# Shaping a nanobody against a Nocardia carrier domain

The target is a carrier domain-containing protein from Nocardia asteroides: MTHAELVSKLVEILGEVTEGAVPPNVDTTGPQSIRALKLTSVKLLAFMVEVEDVLGIEWDDDMAPDTTASFEALAGYIYRQQQEAGAR

The binder starts as this 125-residue nanobody: QVQLVESGGGLVQTGGSLRLSCAASGRTSSIRSTGWFRQAPGKEREFVSSIWKLNGMTFYANSVKGRFTISRDNAKNTVYLQMNSLKAEDTAVYYCAALTKRPRAGNLFGGYDYWGQGTQVTVSS

Here is the predicted structure of the unmutated complex.
Amino acid sequence: MTHAELVSKLVEILGEVTEGAVPPNVDTTGPQSIRALKLTSVKLLAFMVEVEDVLGIEWDDDMAPDTTASFEALAGYIYRQQQEAGAR
Amino acid sequence: QVQLVESGGGLVQTGGSLRLSCAASGRTSSIRSTGWFRQAPGKEREFVSSIWKLNGMTFYANSVKGRFTISRDNAKNTVYLQMNSLKAEDTAVYYCAALTKRPRAGNLFGGYDYWGQGTQVTVSS
């Protein structure tokens, strides 16, 4: 998937996890676009678990804490992981 | 493949404190979450607290928030539950559990696949 397609997919998953509280037209720009949403810890964990399941990825032990701060950072992490798997 | 051994239970007066330990051995790198559960006589086992590999996130049942603290020592492969301000209602067998399988967003506090033998906590007035 492209980076832009990943951002769209993340918004979709987050909308499902938050039961519509995060709308499809949420602002995905900037380095704090997820953190600014002020998700509860339960919702954030649920989101991260669902992303792992839907996209068939695994979060690394050494993932930087700021990776979950924005849609762009998170999509970038996933994009790189998919490119590395595809190159194999 | 994972073994869990609880310790630290005992008899304590209301208002007292205990620290439970859960020592893990075996394939400990596969542990995604370590949780504490408890079961009082005649009641269903209930979630108490968990700590996750993902960002060290911690979670608590409402009945223990502000009184219990979960923590992890990775060098010792041990998870602790510090229990303060204990009440008679906290009397139960406390179980440590590990989640090694892929978690489900709809069941974040269930699906634990390895369990310790349990340690008794008794709070007397």

Residues are numbered sequentially along each chain, not by an antibody scheme. Every complex here is a computed model, and every outcome is a prediction rather than a measurement.

The site centres on a target helix running from Ser41 to Asp53, with a loop beside it. From the binder's CDR2, Trp52, Met57 and Phe59 gather around target Leu45, while Lys53 and Leu54 reach the loop. From CDR3, Pro103, Ala105 and Leu108 lie along the helix. Binder Arg32 (CDR1) and Arg102 (CDR3) meet target Glu52.

Each mutant is built on the current lead, the best design so far, and compared with it.

## 1. N55R+G106S

Binder Asn55 in CDR2 only grazes target Met63 and Thr68, and Gly106 in CDR3 has no steady partner. Is complex formation favoured or disfavoured by N55R+G106S?

Favoured, in the model, and both swaps enter the current lead. Arg55 packs against target Thr68 and hydrogen-bonds to it, while Ser106 makes no steady contact. Arginine's longer reach is the likelier explanation, though the swaps are not tested separately.

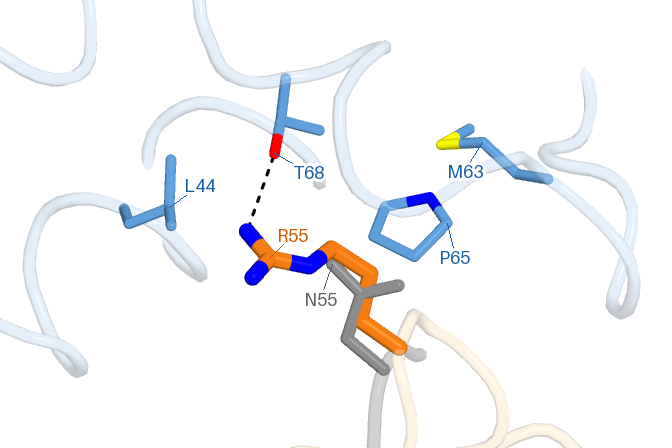
N55R near target Met63, Pro65 and Thr68, with the old side chain gray, the new one orange and target residues blue. Here and below, any dashes link polar atoms that lie close in one sampled model; the description keeps to bonds found in a majority of the models.

## 2. R32H+R102V

Binder Arg32 now forms salt bridges with target Glu52 and Glu58. Binder Arg102 hydrogen-bonds to the backbone of target Glu52 and Ile57 and rests on Asp53. Quick sanity check on R32H+R102V: gain, loss, or wash?

A predicted loss. His32 has no steady contact, and Val102 just brushes target Asp53. Both replacements may be too short to reach this acidic patch well, but either could be responsible.

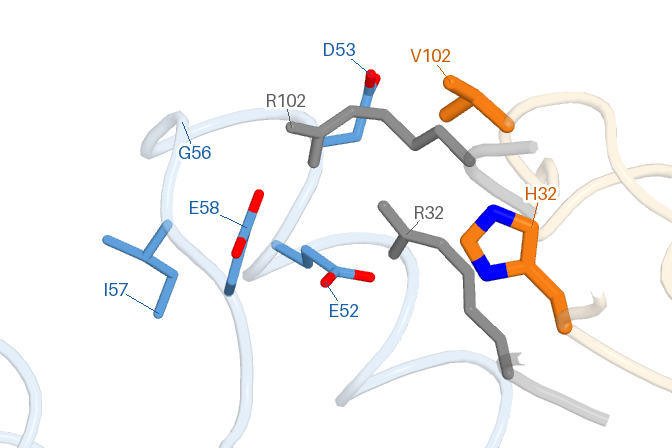
R32H+R102V beside target Glu52, Asp53, Ile57 and Glu58.

## 3. P103N

Binder Pro103 sits against target Val49. Would you estimate that P103N improves, impairs, or maintains binding?

It likely impairs predicted binding. Asn103 only skims target Val49 and Asp53. Binder Arg104 gains a salt bridge to target Asp53 and binder Arg102 meets target Gly56, but binder Arg32 loses its bridge to target Glu58. Proline probably offers both a nonpolar face for the valine and a stiffer CDR3.

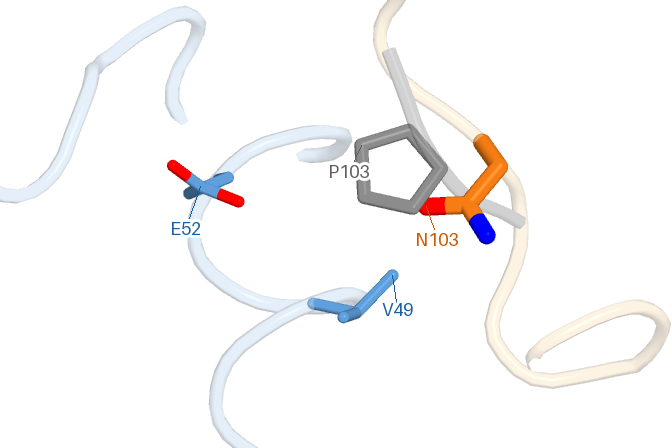
P103N beside target Val49 and Glu52.

## 4. F59S

Binder Phe59 covers target Ser41, Val42 and Leu45 at the start of the helix. Does the binder bind better with F59S?

No, it is predicted to bind far worse. Ser59 scarcely reaches target Ser41 and Val42. Binder Met57 also loses target Ser41, and binder Arg102 loses its hydrogen bond to target Ile57. A small polar side chain apparently cannot replace the ring's broad nonpolar surface.

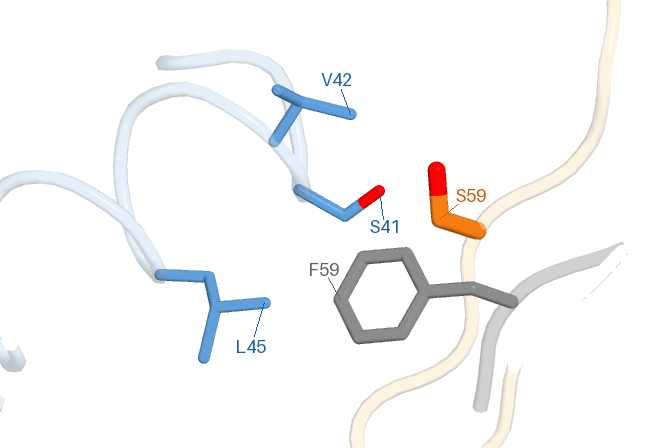
F59S with target Ser41, Val42 and Leu45.

## 5. L54K+L108A

Binder Leu54 nestles against target Met48 and Trp59, while binder Leu108 spans target Leu45, Ala46 and Val49. Does L54K+L108A favour or disfavour the complex?

The prediction strongly disfavours it, and no reliable binding arrangement emerges. Lysine brings a charge to a greasy spot and alanine removes most of a packing side chain, so either could do the damage.

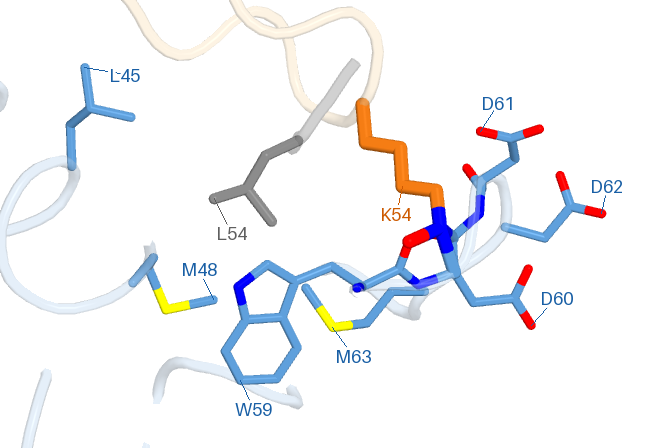
The L54K swap near target Met48, Trp59 and Asp61.

## 6. L54P+L108I

The same binder leucines change, Leu54 on target Met48 and Trp59, and Leu108 on target Leu45, Ala46 and Val49. Is L54P+L108I a gain, a loss, or a wash?

A large predicted loss. Pro54 keeps only target Trp59, Ile108 keeps only target Leu45, and binder Arg102 loses its bond to target Ile57. Both new residues are nonpolar, which suggests that shape matters in at least one of these spots.

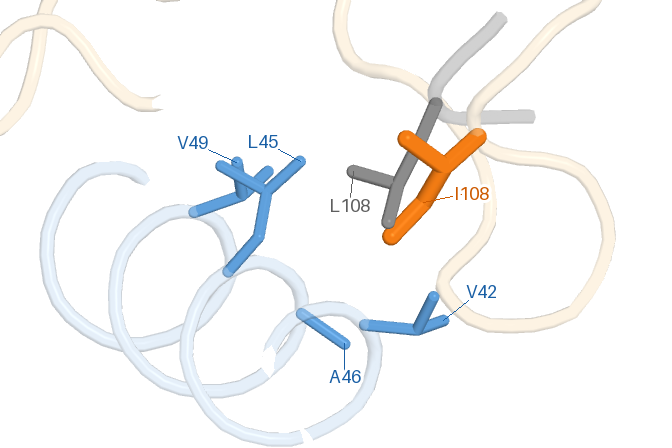
The L108I swap facing target Leu45, Ala46 and Val49.

## 7. L108Y

Here binder Leu108 changes alone, at its seat on target Leu45, Ala46 and Val49. Should L108Y improve, impair, or maintain binding?

It is expected to impair binding severely, and the model cannot place the nanobody with confidence. Tyrosine's rigid ring and hydroxyl may fit poorly where leucine lies snugly on the helix.

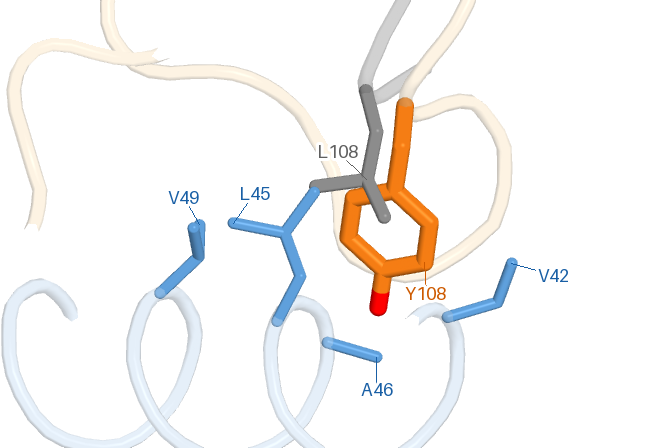
L108Y with target Val42, Leu45, Ala46 and Val49.

## 8. W52I

Binder Trp52 in CDR2 leans on target Leu45. Does the nanobody bind better with W52I?

No, far worse by prediction, with no dependable docking. The lost contact seems modest for such an effect. The large indole may also brace neighbouring binder residues in a way isoleucine cannot.

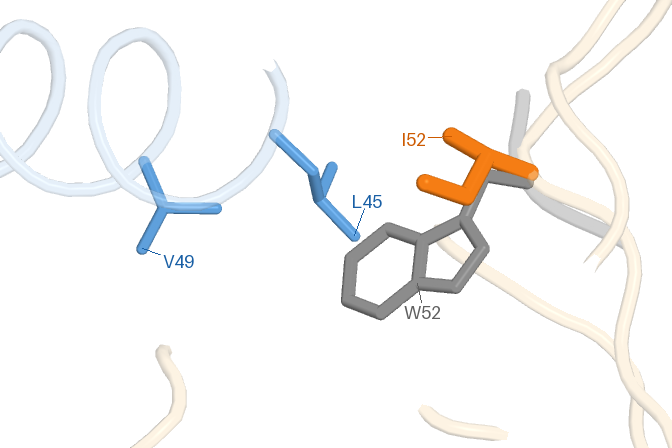
W52I, laid onto the earlier design's pose, near target Leu45 and Val49.

## 9. L54Y+R55T

Binder Leu54 contacts target Met48 and Trp59, and binder Arg55 holds target Thr68. Is complex formation favoured or disfavoured by L54Y+R55T?

Heavily disfavoured in the model. Tyr54 keeps both partners and adds target Leu45, while Thr55 lies on target Met48 instead of Thr68. Binder Arg102 loses its bond to target Ile57. The bulkier ring may shift the fit, or giving up Thr68 may be costly. Touching more residues does not guarantee a better design.

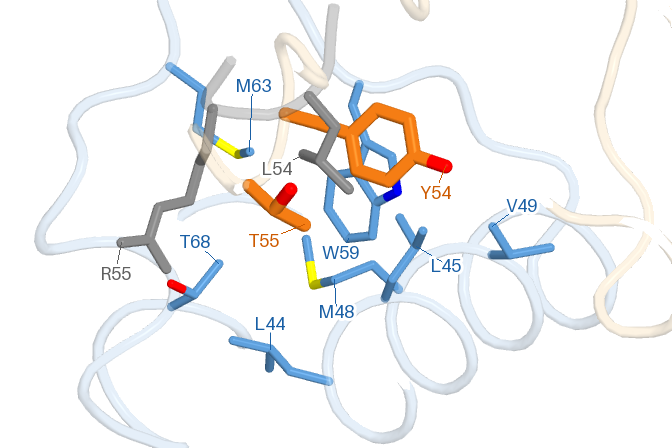
L54Y+R55T among target Leu45, Met48, Trp59 and Thr68.

## 10. R102Y

Binder Arg102 bonds to the backbone of target Glu52 and Ile57 and lies across Asp53. Gain, loss, or wash for R102Y?

A steep predicted loss, with no trustworthy complex to inspect. Tyrosine may be too broad and stiff to settle against this end of the helix.

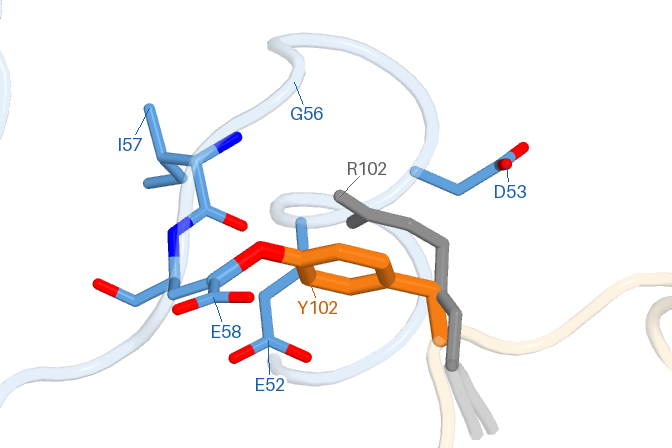
R102Y beside target Glu52, Asp53 and Ile57.

## 11. L54V+F109V

Binder Leu54 rests on target Met48 and Trp59, while Phe109 in CDR3 only brushes target Val42. What is your estimate for L54V+F109V: improved, impaired, or maintained binding?

Sharply impaired, the model says. Val54 retains both partners, and Val109 has no steady contact. These small changes do not explain the size of the drop. Valine may pack less fully at 54, or Phe109 may support the binder's own loop.

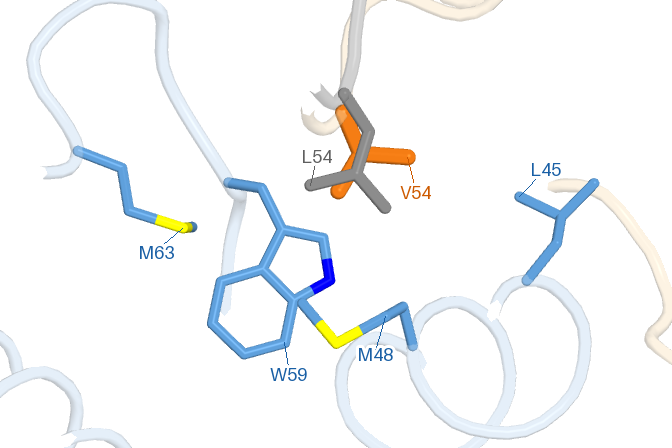
The L54V swap with target Met48, Trp59 and Met63.

## 12. F59Y+L108R

Binder Phe59 covers target Ser41, Val42 and Leu45, and binder Leu108 covers target Leu45, Ala46 and Val49. Is binding better with F59Y+L108R?

No, predicted binding is much worse, and the placement becomes uncertain. A large, charged arginine on the nonpolar helix face is the obvious suspect, but the extra hydroxyl at 59 cannot be cleared.

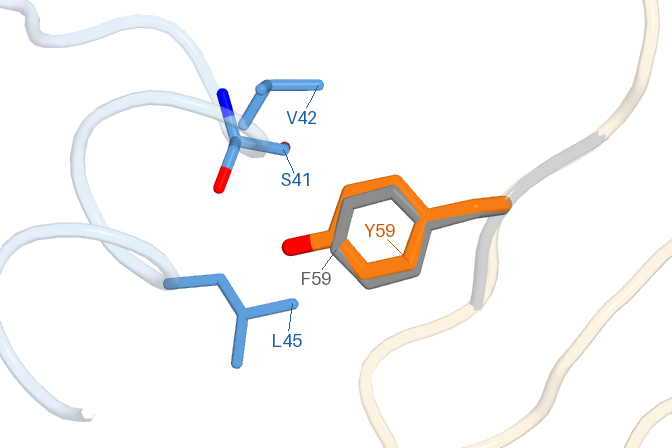
The F59Y swap, laid onto the earlier design's pose, with target Ser41, Val42 and Leu45.

## 13. L108F

Binder Leu108 still sits on target Leu45, Ala46 and Val49. Does L108F favour or disfavour complex formation?

The model strongly disfavours it and finds no convincing orientation. Phenylalanine lacks tyrosine's hydroxyl yet fares poorly too, which points to the ring's size and shape as the problem.

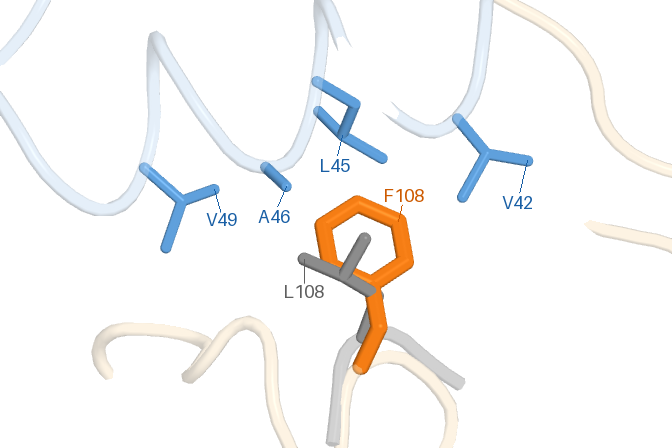
L108F, laid onto the earlier design's pose, against target Leu45, Ala46 and Val49.

## 14. R102L+R104S

Binder Arg102 meets target Asp53 and the backbone of Glu52 and Ile57, while binder Arg104 hardly touches target Val49. Quick check on R102L+R104S: gain, loss, or wash?

A predicted gain, and both swaps join the current lead. Leu102 gives up the hydrogen bonds and packs against target Val49, Glu52 and Asp53. Ser104 remains at the fringe of Val49.

Leucine may suit the valine and the carbon stems of the two acids, with more reach than valine and less bulk than tyrosine. Trimming Arg104 could also contribute.

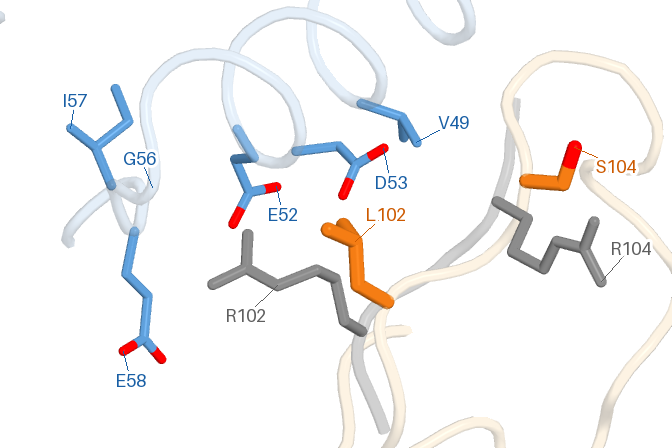
R102L+R104S near target Val49, Glu52 and Asp53.

## 15. L102D+P103W

Binder Leu102 lies on target Val49, Glu52 and Asp53, and binder Pro103 shares Val49. Is L102D+P103W likely to improve, impair, or maintain binding?

It is predicted to impair binding badly, leaving no well-defined complex. Aspartate would face two negative target residues, and tryptophan replaces a compact, rigid residue with a very large one. Either could explain the result.

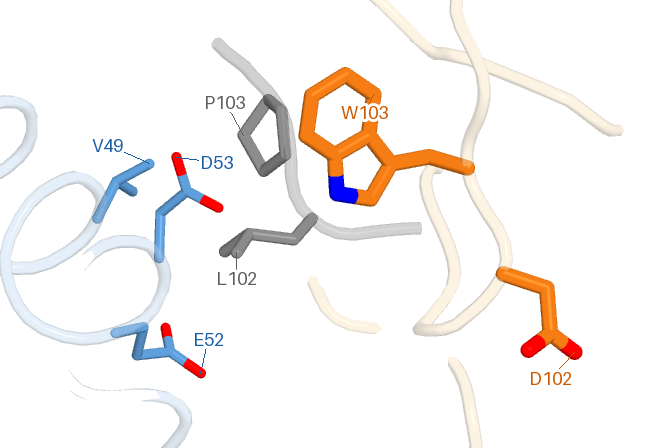
L102D+P103W, laid onto the earlier design's pose, beside target Val49, Glu52 and Asp53.

## 16. R55L

In the current lead, binder Arg55 hydrogen-bonds to target Thr68. Does the binder bind the target better with R55L?

Yes, better by prediction, and this mutant becomes the current lead. Leu55 packs against both target Met63 and Thr68. Nonpolar contact with the methionine and the threonine's methyl group seems to be worth more than the hydrogen bond.

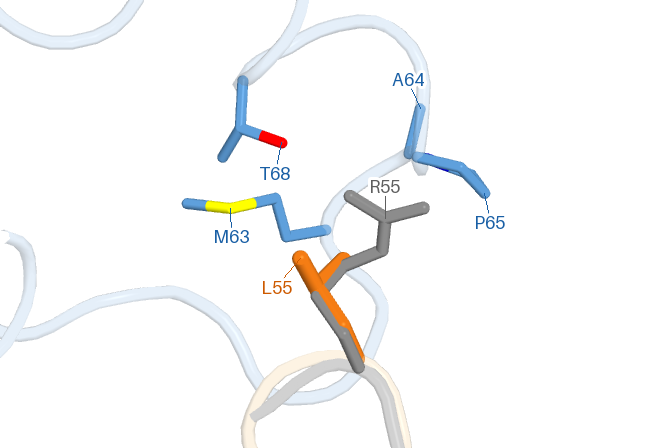
R55L with target Met63, Ala64, Pro65 and Thr68.

## 17. L55R+A105S

Binder Leu55 contacts target Met63 and Thr68, and binder Ala105 sits against target Ala46. Is the complex favoured or disfavoured by L55R+A105S?

Strongly disfavoured in the prediction, with no credible docked structure. Restoring Arg55 undoes the previous gain, but this sequence differs from mutant 14, which docks, only by A105S. That implicates serine, whose hydroxyl may be unwelcome in a close contact between two alanines.

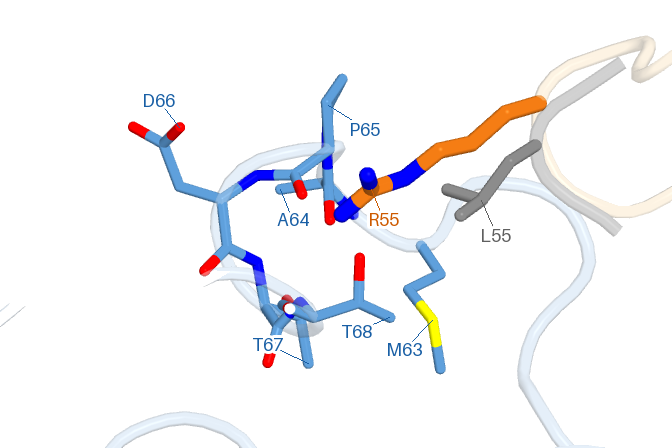
The L55R swap, laid onto the earlier design's pose, near target Met63, Pro65 and Thr68.

## What this target wants

The best design is mutant 16, which carries N55L+R102L+R104S+G106S relative to the start: QVQLVESGGGLVQTGGSLRLSCAASGRTSSIRSTGWFRQAPGKEREFVSSIWKLLGMTFYANSVKGRFTISRDNAKNTVYLQMNSLKAEDTAVYYCAALTKLPSASNLFGGYDYWGQGTQVTVSS

It is predicted to bind far better than the starting nanobody, and its interface is modelled with confidence.

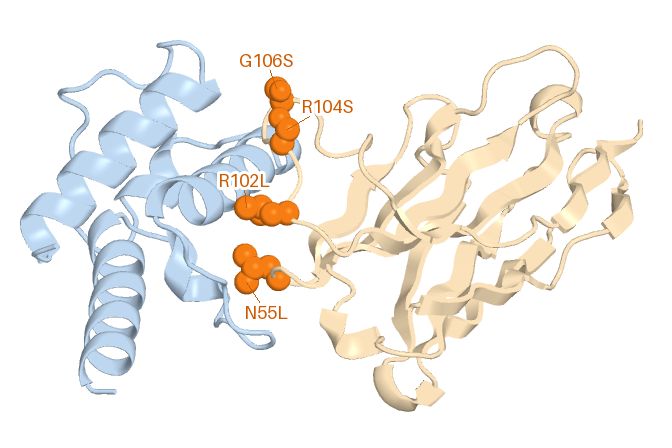
The final complex, with the target pale blue, the binder pale orange and the side chains that differ from the start as orange spheres.

The predictions favour close nonpolar packing along the target helix. Binder Trp52 and Phe59 supply aromatic surface around target Leu45, and Leu108 fits across target Leu45, Ala46 and Val49. Compact Pro103 and Ala105 suit target Val49 and Ala46. Binder Met57 also covers this helix, though it is never varied.

At the edges, the models favour leucine at binder 55, against target Met63 and Thr68. They also favour leucine at binder 102, against target Val49, Glu52 and Asp53, at least alongside Ser104. Binder Leu54, on target Met48, Trp59 and Met63, looks worth keeping, although its replacements always come with a second swap. Salt bridges from binder Arg32 to target Glu52 and binder Lys53 to target Asp61 flank the packing, but neither is tested alone.

The predictions argue against rings at binder 102 and 108, smaller side chains at 52 and 59, and polar ones at 103 and 105. They favour side chains that match the local shape, even at the cost of a hydrogen bond.